Engineer: The target is a universal stress protein from Clostridium tyrobutyricum. The site is a strand and its neighbouring helices and loops, and the binder is a 77-residue minibinder.

Target: MYIIFEPIINGVYNNRVINIHGKTHFTKINKITSYNNIALALDFTKNDGAVLSHAVNLAKKDTILILIHVIESAGASIYGTQVNDSETQNDRKRLNFYVEQLTKLGIKNSIYEVGYWKAEKSIAEIVEKQSADLLILGTHGHKGITDILFETVTDKVKHKITIPILIAR

Starting binder: MIIIYEGGRTHIDLGRKLTPEEVKIVKEVAKELGVDLDELISKFDPNSLKRIYFSPNANDPEKIRKYAEVLRKKLKL

Predicted starting complex, target first:
Amino acid sequence: MYIIFEPIINGVYNNRVINIHGKTHFTKINKITSYNNIALALDFTKNDGAVLSHAVNLAKKDTILILIHVIESAGASIYGTQVNDSETQNDRKRLNFYVEQLTKLGIKNSIYEVGYWKAEKSIAEIVEKQSADLLILGTHGHKGITDILFETVTDKVKHKITIPILIAR
Amino acid sequence: MIIIYEGGRTHIDLGRKLTPEEVKIVKEVAKELGVDLDELISKFDPNSLKRIYFSPNANDPEKIRKYAEVLRKKLKL
């Protein structure tokens, strides 16, 4: 039986005292033994180092790393059809380098998924699609995605990420 | 080996060319698991297959992951 700890709001209107904190909940602490699918937001800069290092440290033998890179669609041509070929080739070189290092570190299973503008929406969709159970973000990647994900209040689309988020420095 | 989702297409990058016998294994495992491979693979030189393309919108991520894991073990990738 679980009792959820609720905020206490004490209002005295019309000479009534309202006590909405009528129940105490004790949260059971459970050990998380491993993450199965770790999503990483990468921007192919030096900022990726912390993200990748934490991912490797948290990974177990069968953990899948989901390498996410969001391409800003504002770089699409005025004719709206293609990503810059030289930028794509540079991304592939960086990906290949990461995959080689991950393999040497014992990571057997990787997924690379390209997202498109807007970053926070694309990352949320990929996290759900790939069944990630942890998301790792850098402190400055993808135009402040960390800040956008943690803004309070009301944007239902922004609340689609319900898994743990690690901000890597 | 890595699974790549980009531009509405999904493929496995094998990192090396496969032998004709290994290409047969690729196709047999797809049939066994109900994975839909892009027919363009069958039109190229089967002795130089480096990438396995999936038919667009044909497979869910769990099926693709299972297929990749079986291939990794059978091909020792």

Analyst: All structures and binding effects here are computed, not measured. The binder's first strand pairs with the target's through backbone hydrogen bonds: binder I3 with target S110 and Y112, and binder Y5 with target Y112 and V114. The binder's second helix lies alongside. Each candidate is built on the baseline, the best design so far.

Engineer: How does R65T stack up against the starting baseline?

Analyst: Far behind in predicted binding. Binder R65, in the second helix, rests against target I64 and I111 and hydrogen-bonds to Q130, including its backbone. The candidate has no reliable placement, perhaps because threonine is too short to reach these partners.

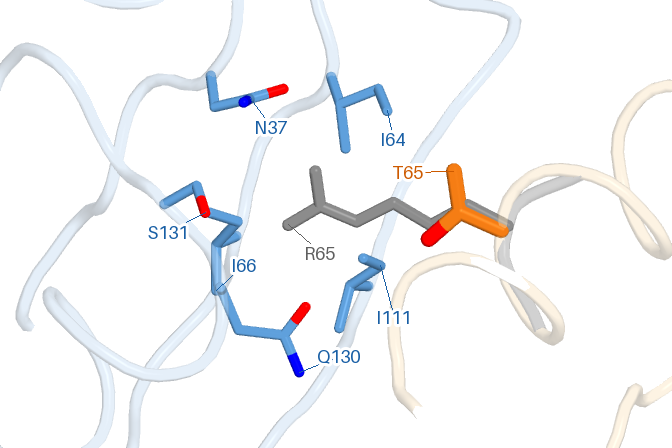
R65T overlaid on the baseline pose, with the old side chain gray, the new one orange, and target residues including I64, I111 and Q130 blue. Here and below, any dashes link polar atoms that lie close in one sampled model; the description keeps to bonds found in a majority of the models.

Engineer: Does E6N improve binding?

Analyst: No, a large regression is predicted. Binder E6, in the first strand, forms a salt bridge with target R92 and touches V114. Asparagine is shorter and uncharged, which may be why no clear binding mode emerges.

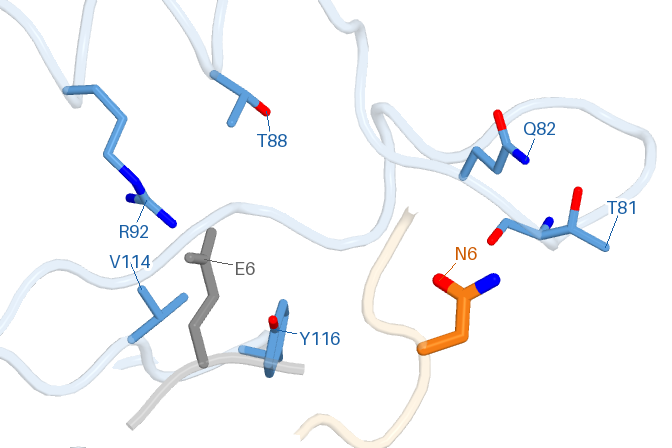
E6N overlaid on the baseline pose, near target R92, V114 and Y116.

Engineer: Would R65Q/R72K be preferred over the baseline?

Analyst: No, the baseline is expected to bind far better, and the candidate's placement is uncertain. Binder R72, also in the second helix, touches the like-charged target K108, and lysine keeps that charge. Shortening R65 is a plausible cause, but the effects are not separated.

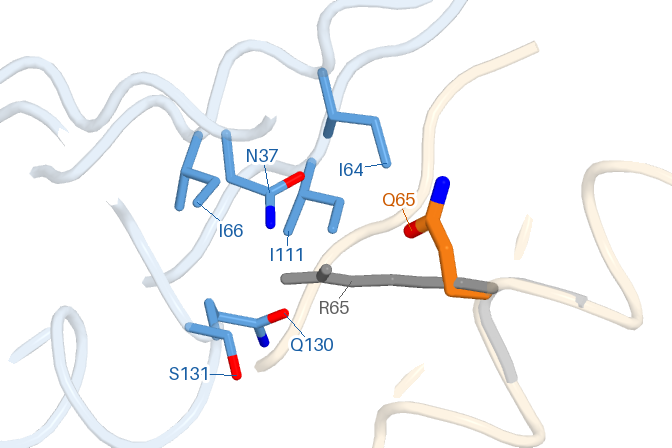
R65Q overlaid on the baseline pose, near target I64, I111 and Q130.

Engineer: How does E6Q compare?

Analyst: Far behind in modelled binding, with no dependable pose. Glutamine keeps glutamate's length but not its charge, suggesting that the attraction to target R92 is what matters.

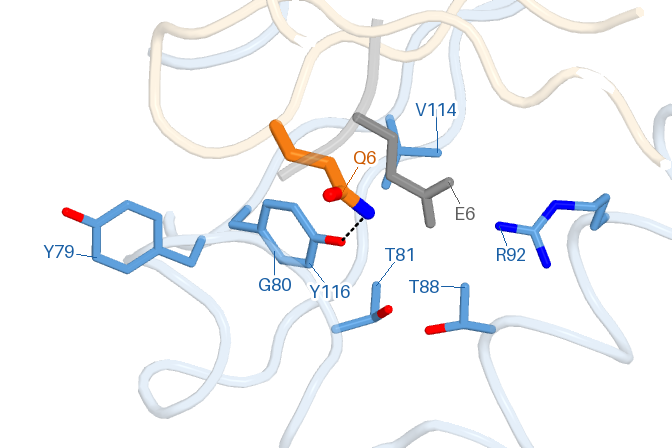
E6Q with target R92, V114 and Y116.

Engineer: Is Y5K/R65N an improvement?

Analyst: No, predicted binding falls steeply. Binder Y5 lies against target I111, E113, K129 and Q130, sharing I111 and Q130 with binder R65. Replacing both may leave that patch poorly covered, but the new contacts are unresolved and neither substitution can be blamed alone.

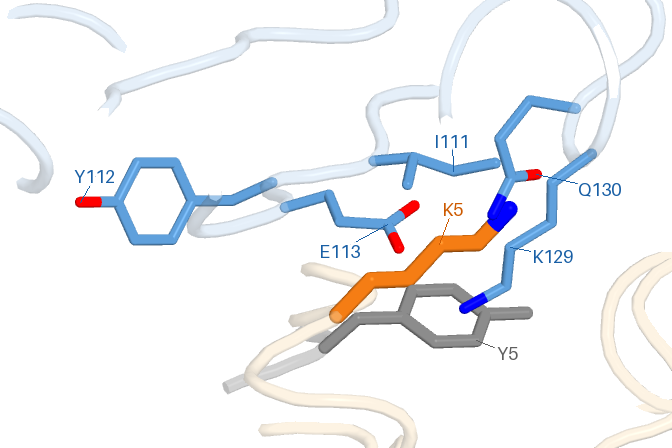
Y5K overlaid on the baseline pose, near target I111, E113 and K129.

Engineer: Would R65Y/R72Q engage the target better?

Analyst: No, the predictions strongly favor the baseline and cannot place the candidate. Glutamine removes a positive charge beside target K108, but any relief may be outweighed if tyrosine's rigid ring cannot reproduce arginine's bonds to target Q130.

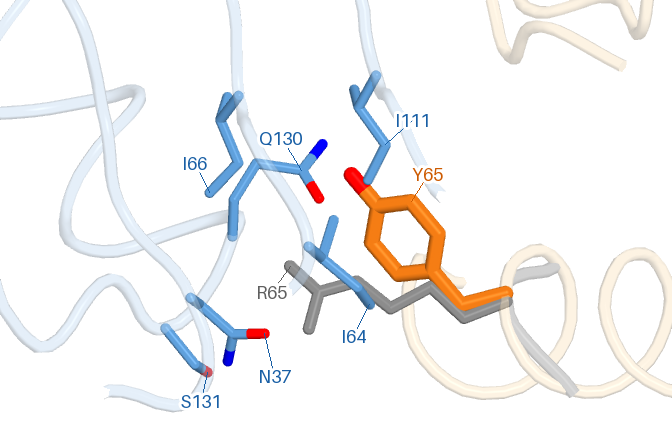
R65Y overlaid on the baseline pose, near target I64, I111 and Q130.

Engineer: Where does P61F stand against the baseline?

Analyst: Far behind it, as computed. Binder P61, in the second helix, touches target K129. Phenylalanine yields no convincing complex, possibly because this spot suits proline's compact ring and constrained backbone.

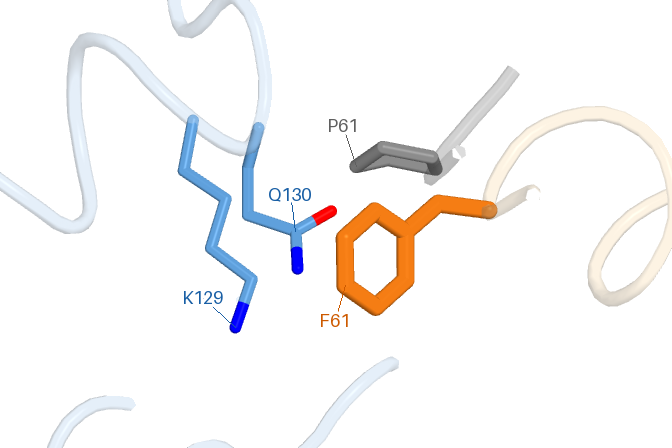
P61F with target K129 and Q130.

Engineer: Does I4W represent an improvement?

Analyst: No, a large predicted loss. Binder I4, in the pairing strand, sits against target Y112. Tryptophan is also hydrophobic but may be too bulky, though without a trustworthy pose that remains an inference.

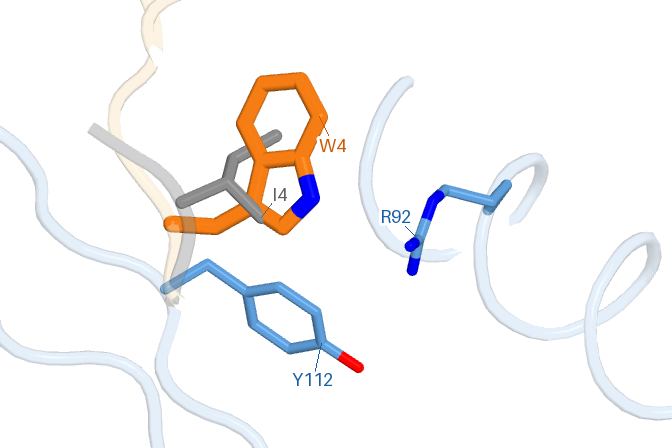
I4W overlaid on the baseline pose, near target R92 and Y112.

Engineer: Would Y5N be preferred?

Analyst: No, predicted binding is about the same, so Y5 stays. Asparagine keeps the backbone bonds to target Y112 and V114 and the contact with E113, but gives up I111, K129 and Q130. A new hydrogen bond to target E113 may compensate.

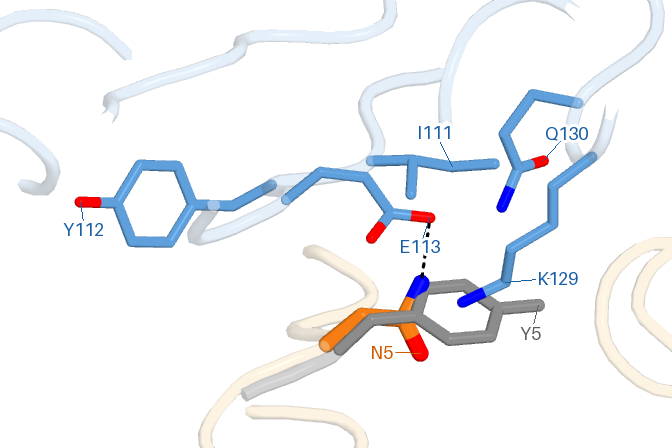
Y5N with target I111, E113, K129 and Q130.

Engineer: How does T10V stack up?

Analyst: Ahead in predicted binding, so it becomes the baseline. Binder position 10, in the second strand, makes no steady target contact before or after, so contacts do not explain the gain. Valine suits strands and might stabilize the binder's fold.

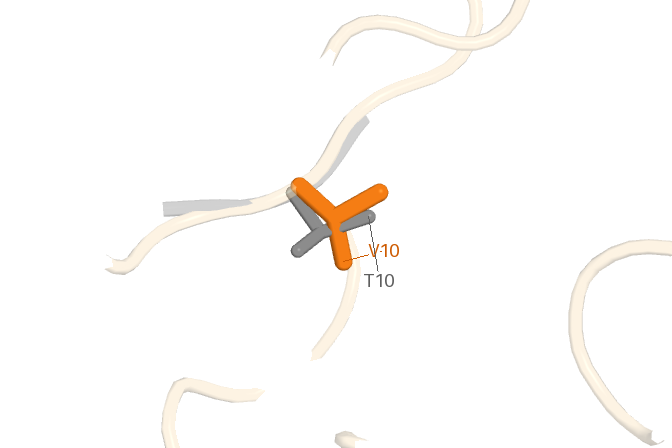
T10V, with no target residue close enough to show.

Engineer: Does adding I3V improve on that?

Analyst: No, modelled binding is far worse, and the pose is in doubt. Besides pairing with the target strand, binder I3 leans on target I111. Valine is just one carbon smaller, so the fit there may be exacting.

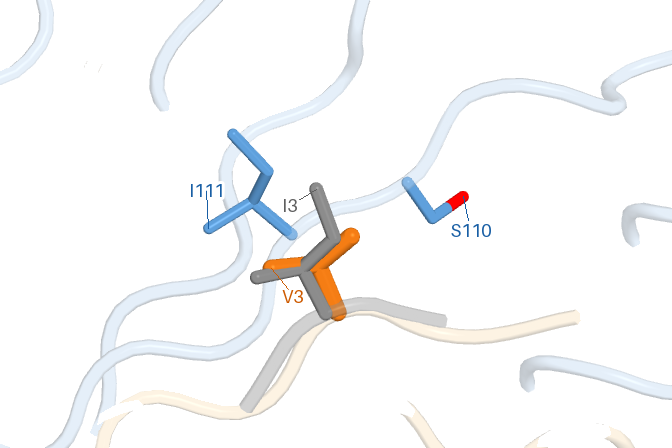
I3V overlaid on the baseline pose, near target S110 and I111.

Engineer: Would E6K/P61S be the better choice?

Analyst: No, the baseline is predicted to bind far better. Lysine puts a positive charge where binder E6 pairs with target R92, and serine removes the ring touching target K129. Either could account for the lack of a settled pose.

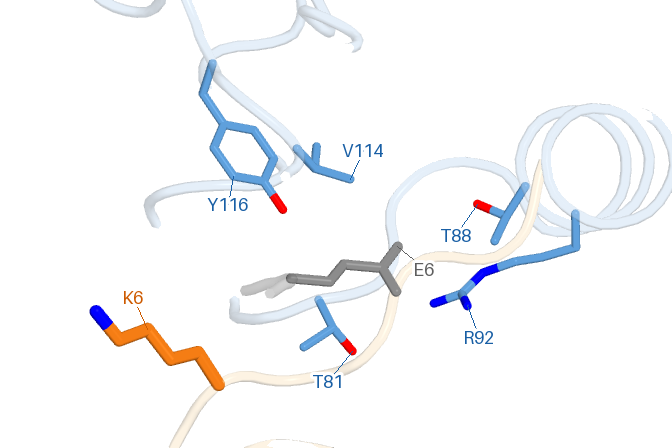
E6K overlaid on the baseline pose, near target R92, V114 and Y116.

Engineer: How does H11D/R65K compare?

Analyst: Far behind in the predictions, with no reliable placement. Binder H11, in the second strand, only grazes target R92, while binder R65 in this baseline hydrogen-bonds to target N37 as well as Q130. Lysine may lack the branched tip needed to bridge them, though H11D could also contribute.

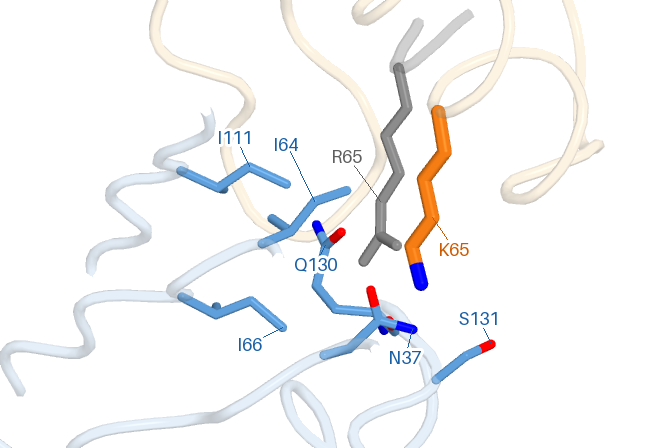
R65K overlaid on the baseline pose, near target N37, I111 and Q130.

Engineer: Is T19S an improvement?

Analyst: No, a large computed regression. Binder T19 sits in a loop with no lasting target contact, yet the serine version cannot be placed with confidence. The contacts offer no explanation.

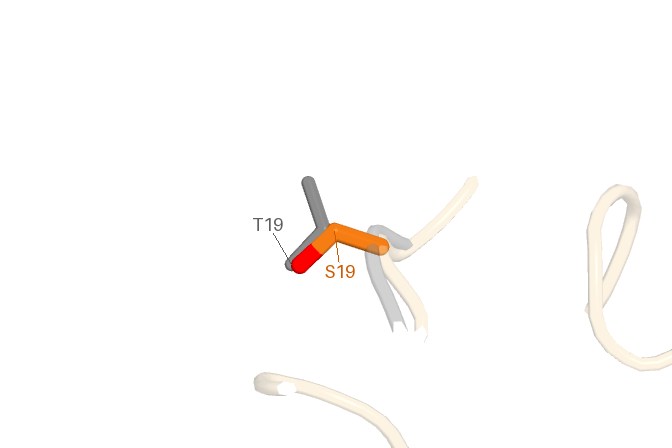
T19S overlaid on the baseline pose, with no target residue close enough to show.

Engineer: Would I2R/R65Q be preferred?

Analyst: No, expected binding is far weaker and the pose undetermined. Binder I2, in the first strand, nestles against target L95, S110, I111 and Y112, a largely nonpolar patch that may not suit arginine. Losing binder R65 could also be responsible.

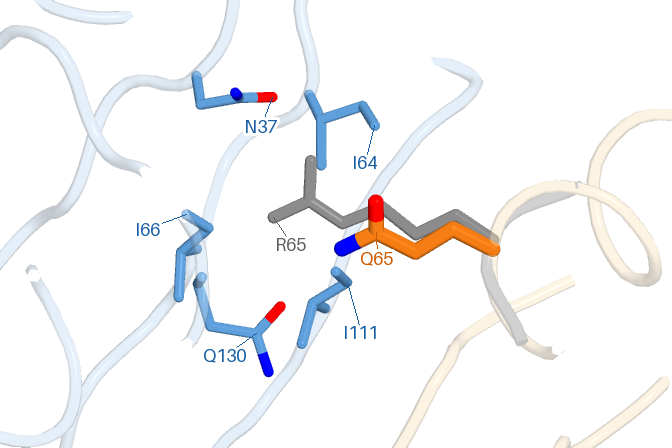
R65Q overlaid on the baseline pose, near target N37, I64 and Q130.

Engineer: Where does I3K/H11A stand?

Analyst: Far behind in predicted binding, without a clear pose. Lysine brings charge to the contact with hydrophobic target I111, and alanine trims a side chain that only brushes target R92. The former seems likelier to matter, but is not isolated.

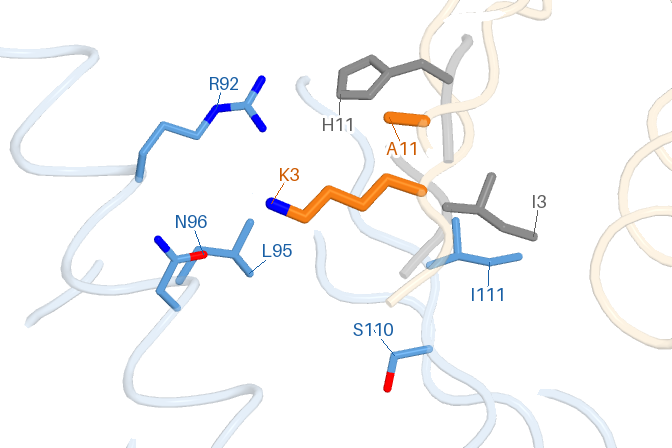
I3K/H11A overlaid on the baseline pose, near target R92, S110 and I111.

Engineer: Does K17E/L40K improve binding?

Analyst: Yes, an improvement is predicted, and both join T10V in the baseline. Neither of these binder loop positions steadily touches the target, before or after. Altered surface charge might help indirectly, but contacts give no reason, and neither substitution earns the credit alone.

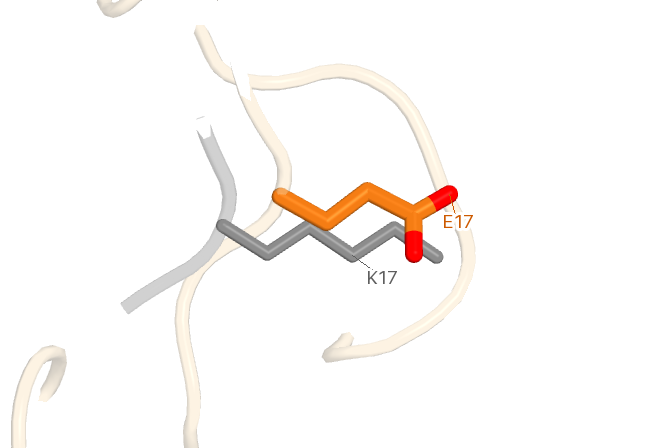
K17E, with no target residue close enough to show.

Engineer: Would I3F/E6I be preferred over that baseline?

Analyst: No, the baseline is modelled to bind far better, and the candidate's placement is unclear. Phenylalanine may fit poorly against target I111, and isoleucine cannot form the salt bridge to target R92. Either or both may matter.

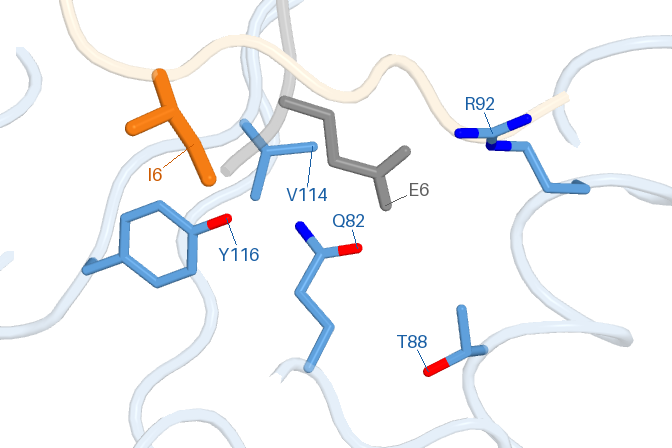
E6I overlaid on the baseline pose, near target R92, V114 and Y116.

Engineer: Which design is best overall?

Analyst: The one carrying T10V/K17E/L40K. It is predicted to bind far better than the start, with a confidently modelled interface, although none of its substitutions makes steady contact with the target.

Final binder: MIIIYEGGRVHIDLGRELTPEEVKIVKEVAKELGVDLDEKISKFDPNSLKRIYFSPNANDPEKIRKYAEVLRKKLKL

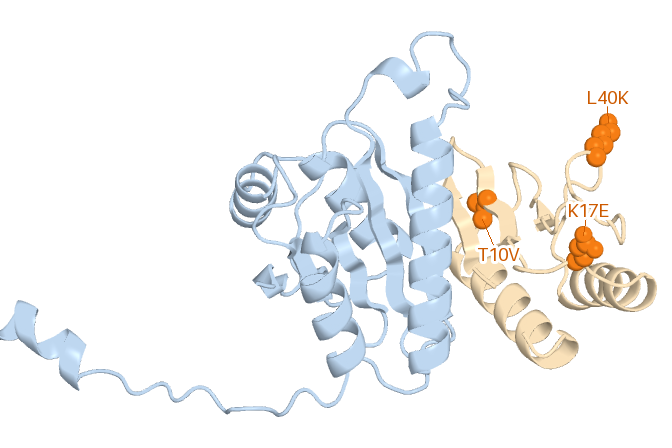
The final complex, with the target pale blue, the binder pale orange and the T10V/K17E/L40K side chains as orange spheres.

Engineer: What does this target want from a binder?

Analyst: The predictions favor a strand paired with target S110, Y112 and V114, followed by a backbone hydrogen bond from binder G7 to target Y116. Along it they favor isoleucine at binder positions 2 to 4, against target I111 and Y112, and glutamate at 6, facing target R92. Binder position 5 accepts tyrosine or asparagine. In the second helix they favor proline at 61, beside target K129, and arginine at 65, crossing target I64 and I111 to bond with N37 and Q130.

They argue against removing the charge at binder position 6, shrinking 3, enlarging 4, or replacing P61 or R65. Evidence for binder I2 and R72 is weaker, since both change only alongside R65. Away from the interface, they favor V10 and the E17/K40 pair, but T19S warns that even a mild substitution there can sharply lower predicted binding.